# Substitutions in a minibinder against a clostridial PASTA domain-containing protein

Target, a PASTA domain-containing protein from Clostridia (possibly a single domain of it): MRNVEGLELSAAINALEADGIQVTTIEVSSRKGVDGDERRVVRAKQTGENSAELTFAVFKTRIDAPEE

Starting minibinder, 82 residues: SFSEKEIFQILVTLIKIVLSFLGKHGEDSKDLEELAEEAEKAKTKKEMRKIMKKVLKKLRKKGMIDLYDNAEDIFENVFDLL

Modelled complex:
Amino acid sequence: MRNVEGLELSAAINALEADGIQVTTIEVSSRKGVDGDERRVVRAKQTGENSAELTFAVFKTRIDAPEE
Amino acid sequence: SFSEKEIFQILVTLIKIVLSFLGKHGEDSKDLEELAEEAEKAKTKKEMRKIMKKVLKKLRKKGMIDLYDNAEDIFENVFDLL
Repeated sequence: MRNVEGLELSAAINALEADGIQVTTIEVSSRKGVDGDERRVVRAKQTGENSAELTFAVFKTRIDAPEE
Repeated sequence: SFSEKEIFQILVTLIKIVLSFLGKHGEDSKDLEELAEEAEKAKTKKEMRKIMKKVLKKLRKKGMIDLYDNAEDIFENVFDLL
């Protein structure tokens, strides 16, 4: 299985699905309930011959106010 | 549930992700690379917490307050699994 740790979640899923791997996902819990804009894979584990489990975290990376 | 080794691996990856965000905001790549190496070498909760604090301090100094709060919460939730 190719290494997808650190990738944005959608890119990781697309890459693994293109390789014929079925993906399930688990979110790392956040106490504050983040309205985040970037999901990054923090752990990838192959769970079967053609299956993997991706653990991801949601980051709030947009810090800019809208520009006028 | 995650083993202790898996939790340390998750923490290292989280640190590297946050360091990548710092790199996009002009932080010196040499400093970021050194922190990533420190994280990979960390063997104890105490060592990992020191590295987490250094990374969070860089976020705060850059004025990335929303990401600082977000990352601190994620770190603490994962760290508490140890």

The site combined exposed hydrophobic residues on the target's strands, including Val42, Ala57 and Phe59, with charged neighbours such as Arg40, Arg43 and Lys60. Binder helix 1 lay across the strands, while helix 4 reached Phe59, Lys60 and the target loop from Ser29 to Lys32.

All structures and binding outcomes here were computed by a model, and none was measured experimentally. Each mutant was made from, and compared with, the best design up to that point, called the reference.

## Helix 1 across the strands

The first mutant combined I17F and V78W. Binder Ile17 had rested against target Gly6, Arg40 and Phe59, and binder Val78 had grazed target Val28. Introduced into this binder, the pair was a large setback for predicted binding. Trp78 met Val28, and Phe17 reached target Glu38, Arg40, Phe59 and Thr61, but binder Phe21 lost Glu38, Arg40 and Phe59. The new ring probably crowded out the existing one a helical turn away.

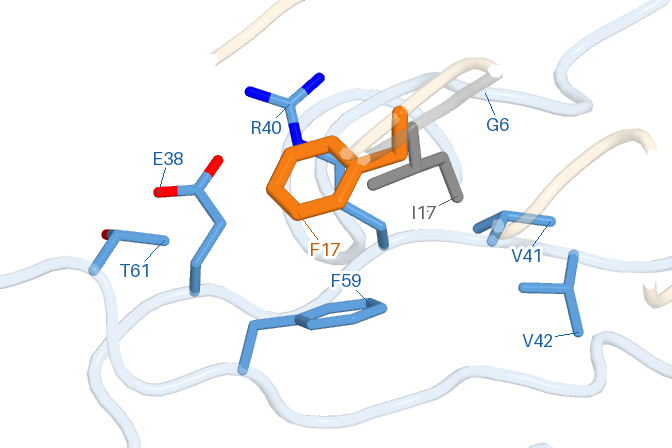
I17F near target Glu38, Arg40, Phe59 and Thr61, with the old side chain gray, the new one orange and target residues blue. These views use one predicted model apiece and draw its polar contacts as dashes; the discussion ignores those that don't recur across predictions.

Next came I10F and K24V. Binder Ile10 had touched target Val42 and Arg43, and binder Lys24 had sat near the like charge of target Arg40. The predicted call on this pair was worse. Phe10 added target Val28 and Thr55, and Val24 made no lasting contact. Extra packing and less repulsion did not explain the loss, though a rigid ring may have fitted poorly.

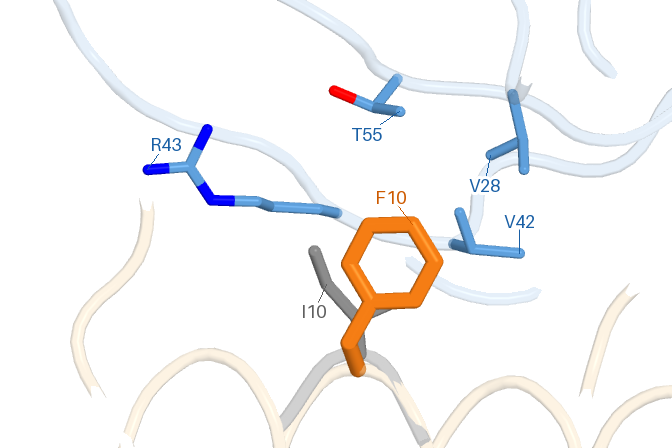
I10F among target Val28, Val42, Arg43 and Thr55.

S20A and F21I replaced a serine that skimmed target Arg40 and a ring that lay against target Glu38, Arg40, Phe59 and Thr61. In modelled binding, they made the binder inferior to the reference. Ala20 had no stable partner, and Ile21 kept only Phe59 and Thr61, suggesting that a branched side chain could not span the surface the ring had covered.

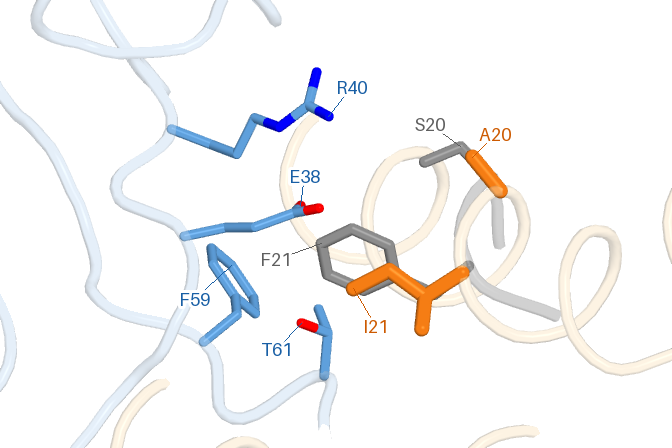
F21I and S20A beside target Glu38, Arg40, Phe59 and Thr61.

## The polar rim and the Val42 patch

H25Y was paired with D66S. Binder His25 had leaned on target Ile63, and binder Asp66 had formed a salt bridge with target Lys60. The substitutions left the predicted hold about as it was, and the reference stood. Tyr25 still met Ile63, and Ser66 touched Lys60 without the charge pair, which apparently contributed little.

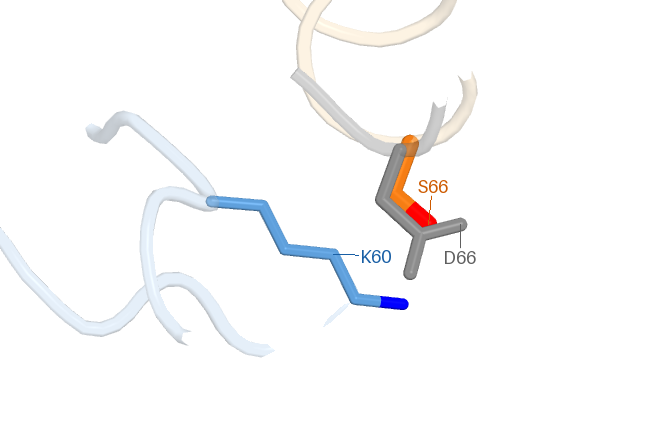
D66S next to target Lys60.

The binder was then altered by E6D and N77Q. Its Glu6 had paired with target Arg43, and its Asn77 had hydrogen-bonded to the backbone of target Ser29. The computed grip stayed much the same, and neither substitution was kept. Asp6 preserved the salt bridge, whereas Gln77 only brushed Ser29, so that hydrogen bond seemed dispensable.

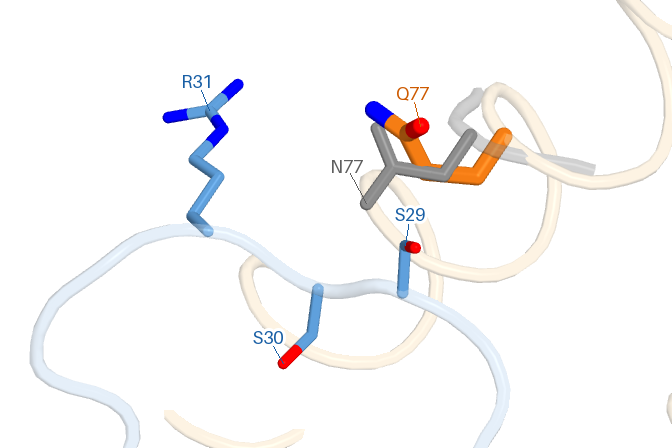
N77Q by target Ser29, Ser30 and Arg31.

I10M and D80G replaced the isoleucine on target Val42 and Arg43 and an aspartate with no regular target contact. Together they were an improvement for predicted binding, and this mutant became the reference. Met10 retained both partners and reached target Val28, while Gly80 stayed off the target. Flexible methionine plausibly settled onto this patch better than isoleucine, although the two substitutions were not separated.

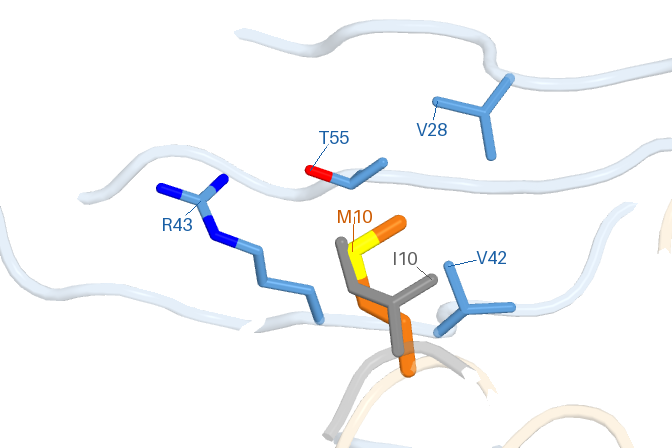
I10M among target Val28, Val42, Arg43 and Thr55.

## Helix 4 along the loop and strand

D73E came with I74M. Binder Asp73 had hydrogen-bonded to target Ser30 and the Arg31 backbone, and binder Ile74 had nestled against target Ser29, Ala57 and Phe59. The computed verdict was worse. Glu73 kept those bonds and gained a salt bridge to Arg31, but Met74 lay on target Val28 and Ala57, away from Phe59. Lost packing may have outweighed the new charge pair.

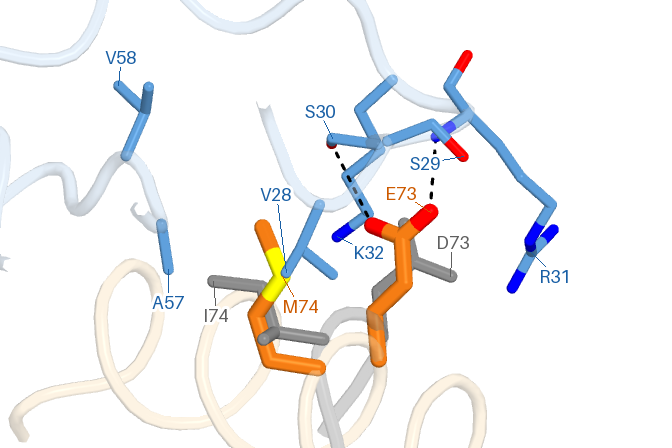
I74M and D73E near target Val28, Ser30, Arg31 and Ala57.

N70R and I74K replaced the same isoleucine and an asparagine that hydrogen-bonded to the backbone of target Val58 and Lys60. In predicted binding, the mutant was far inferior to the reference. Arg70 bonded instead to the backbone of target Gly33 and Asp35, and Lys74 reached the Val58 backbone but left target Phe59. Likely costs were the loss of the asparagine's bonds and a charge placed on a hydrophobic patch.

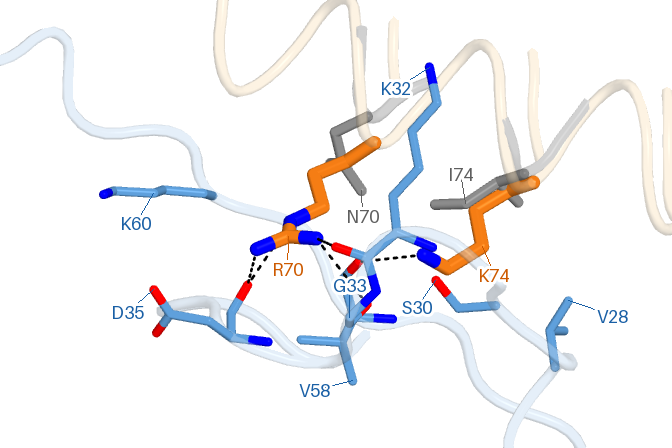
N70R and I74K near target Gly33, Asp35, Val58 and Lys60.

## The surface from Arg43 to Phe59

E6W and F21Q replaced the glutamate paired with target Arg43 and Lys45 and the ring spanning target Glu38, Arg40, Phe59 and Thr61. They left the modelled hold much looser than the reference's. Trp6 lay against Arg43 with no salt bridge, Gln21 kept only Thr61, and binder Leu67 lost Phe59. Both charge pairing and hydrophobic cover probably suffered.

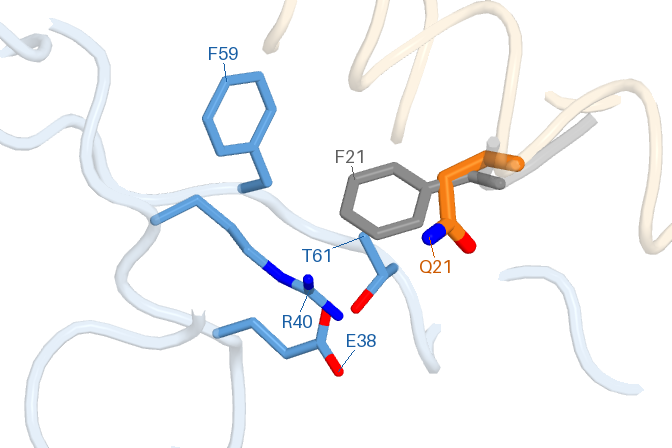
F21Q beside target Glu38, Arg40, Phe59 and Thr61.

The binder was next altered by Q9M, at a glutamine that grazed target Glu5, and by F21N, at that same ring. Its predicted grip was thereby loosened. Met9 merely skimmed target Val42, Asn21 held only target Thr61, and binder Leu67 again came off target Phe59. A small polar amide seemed a poor replacement for a broad aromatic face.

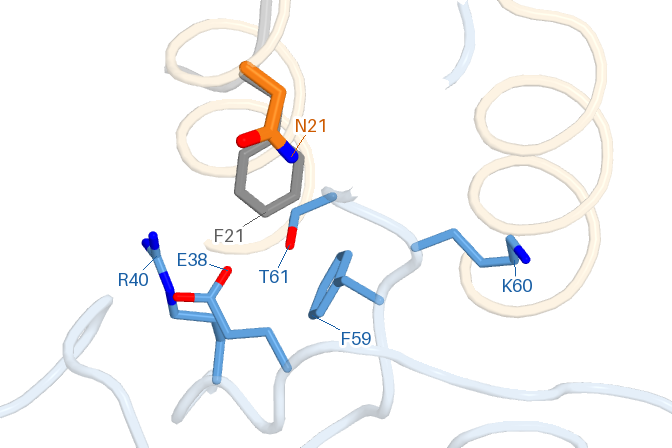
F21N beside target Glu38, Arg40, Phe59 and Thr61.

F2A was combined with L14N. Binder Phe2 had touched target Val28 and Arg43, and binder Leu14 had bridged target Val42 and Phe59. In this binder, the pair was a setback for computed binding. Ala2 kept only a faint contact with Arg43, as did Asn14 with its former partners. The smaller side chains presumably left hydrophobic surface uncovered.

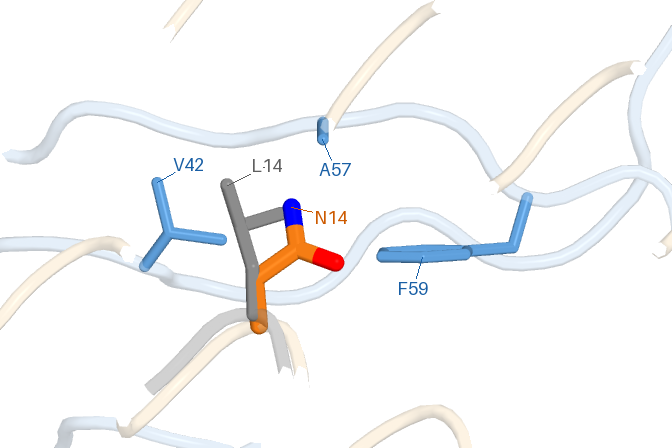
L14N near target Val42, Ala57 and Phe59.

## The edges near Lys60, Arg40 and Glu5

I65N and D66S changed an isoleucine without a stable target partner and the aspartate resting on target Lys60. The predicted call was no real difference, so the reference stood. Asn65 stayed clear of the target, and Ser66 only brushed Lys60 and target Arg62. This again suggested that the binder did not need an acid at position 66.

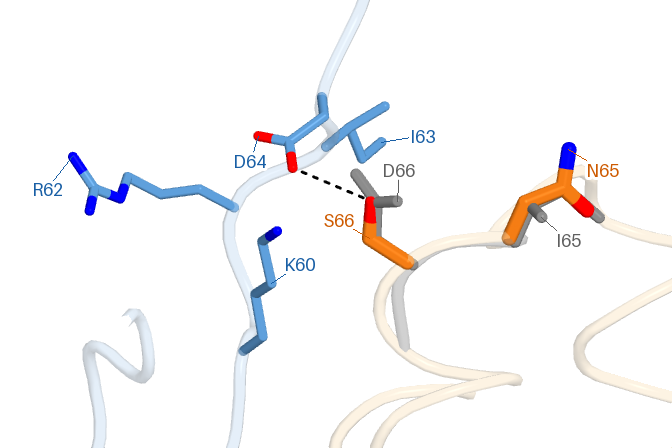
D66S and I65N by target Lys60, Arg62, Ile63 and Asp64.

S20T went in with K62E. Binder Ser20 had skimmed target Arg40, and binder Lys62, in helix 3, had made no sustained contact. In expected binding, the mutant was on par with the reference, and it was not kept. Neither new residue engaged the target steadily, so there was probably little to gain or lose.

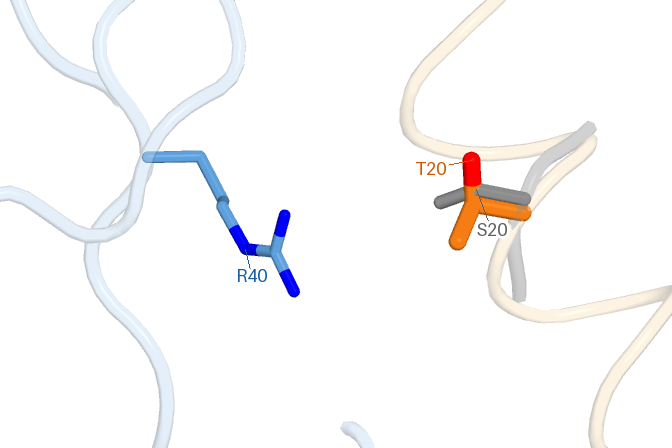
S20T next to target Arg40.

T13N and N77A replaced a threonine lying on target Val42 and an asparagine hydrogen-bonded to target Arg31 and the Ser29 backbone. They left the predicted hold about as it was, and the reference was unchanged. Asn13 hydrogen-bonded to target Glu5 and the Val42 backbone, while Ala77 gave up the loop bonds and binder Asp73 lost its bond to the Arg31 backbone. A gain and a loss may have cancelled, or both may have been small.

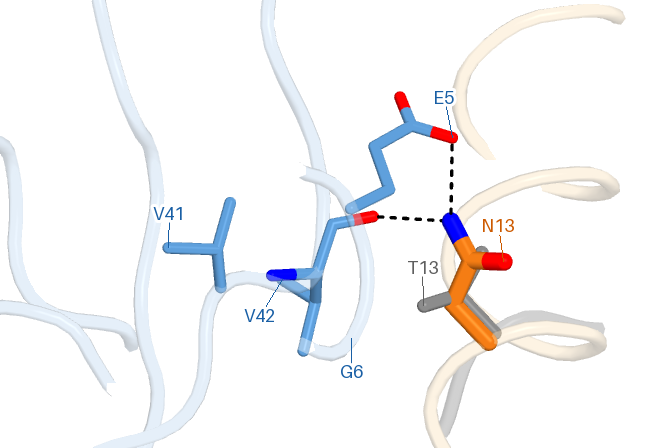
T13N near target Glu5, Gly6, Val41 and Val42.

M10E and D66R altered the binder's methionine on target Val28, Val42 and Arg43 and its aspartate on target Lys60. The modelled grip was loosened. Glu10 paired with Arg43 but left Val28, and binder Glu6 lost its salt bridges to Arg43 and target Lys45. Arg66 put a positive charge beside Lys60. Competition between the acids and repulsion between the bases could each have contributed.

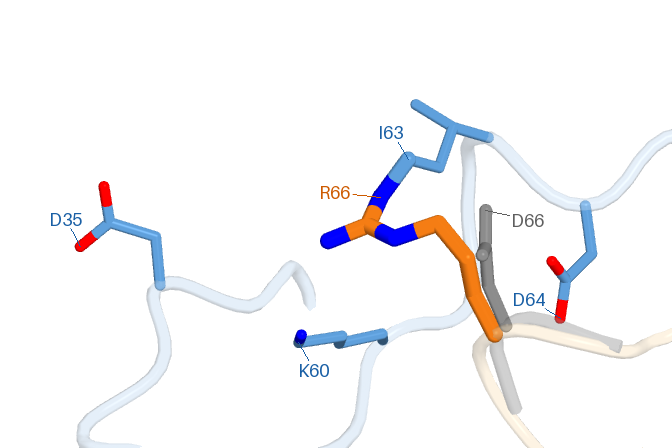
D66R near target Asp35, Lys60, Ile63 and Asp64.

T13N was then paired with S20E, at the threonine on target Val42 and the serine that grazed target Arg40. Introduced together, they improved predicted binding, and this mutant became the reference. Asn13 again bonded to target Glu5 and the Val42 backbone, Glu20 formed a salt bridge with Arg40, and binder Met10 gained target Thr55. The difference from the earlier T13N mutant might have reflected the new salt bridge, the retention of binder Asn77, or both.

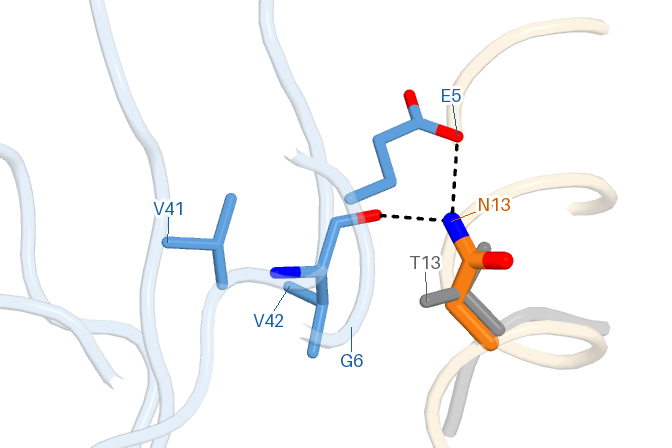
T13N with target Glu5, Gly6, Val41 and Val42.

## Around Arg43 and Thr55

M10Y and E20D followed. Binder Met10 had covered target Val42, Arg43 and Thr55, and binder Glu20 had paired with target Arg40. The predicted call was far worse. Both new residues kept those partners, but binder Phe2 lost target Val28, binder Glu6 lost target Lys45, and binder Leu14 lost target Phe59. The bulky tyrosine may have displaced its neighbours, though a cost from the shorter acid could not be excluded.

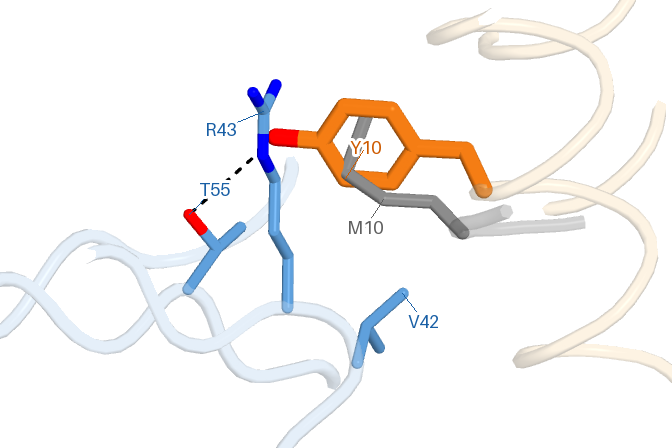
M10Y among target Val42, Arg43 and Thr55.

E6L and Q9H replaced the glutamate paired with target Arg43 and Lys45 and a glutamine in light contact with target Glu5 and Val42. In computed binding, they made the binder inferior to the reference. His9 hydrogen-bonded to Glu5, but Leu6 only rested against Arg43, and binder Phe2 slipped off target Val28 and Arg43. The new bond apparently did not repay the lost salt bridges and packing.

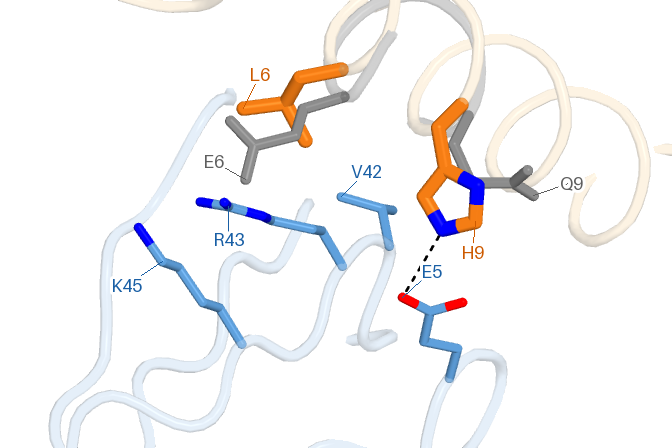
Q9H and E6L near target Glu5, Val42, Arg43 and Lys45.

F2P was combined with I65N. Binder Phe2 had touched target Val28, Arg43 and Thr55, whereas binder Ile65 had no lasting target contact. The pair left the predicted hold roughly as it was and was not carried forward. Pro2 kept only Arg43, and Asn65 remained off the target. A ring that was aromatic thus seemed optional at position 2, which made L14N the likelier cause of the earlier setback with F2A.

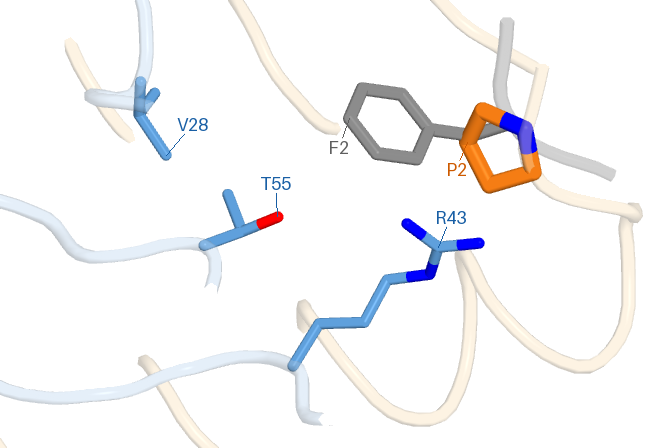
F2P beside target Val28, Arg43 and Thr55.

## The whole interface

The best design carried I10M, T13N, S20E and D80G. It was predicted to bind far better than the starting design, and its interface was modelled with confidence.

Final sequence: SFSEKEIFQMLVNLIKIVLEFLGKHGEDSKDLEELAEEAEKAKTKKEMRKIMKKVLKKLRKKGMIDLYDNAEDIFENVFGLL

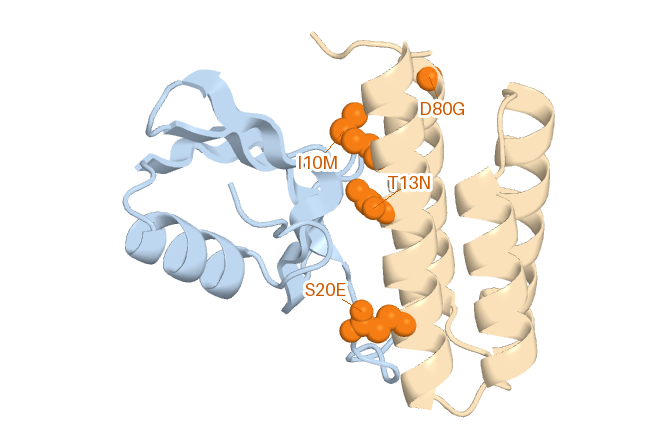
The final complex, with the target pale blue, the binder pale orange and side chains that differ from the start as orange spheres.

Because substitutions came in pairs, the preferences of single positions remained inferences. The predictions favored a hydrophobic centre over target Val42 and Phe59, built from binder Leu14, Ile17, Phe21, Leu67 and Ile74. Binder position 21 did best with an aromatic ring, position 17 with an aliphatic side chain that left the ring room, and position 10 with flexible methionine.

Around that centre, they favored matched polar groups: acids at binder positions 6 and 20 facing target Arg43 and Arg40 respectively, and asparagines at 13 and 70 bonding to the target backbone. Binder positions 2, 25, 62, 65 and 77 tolerated at least some change, as did 66 when given serine.

The predictions argued against aromatic rings at binder positions 10 and 17, smaller or polar residues at 14 and 21, hydrophobic replacements for the acid at 6, an acid at 10, and positive charges at 66, 70 and 74. New contacts generally did not help when they came at the expense of the packing around target Phe59.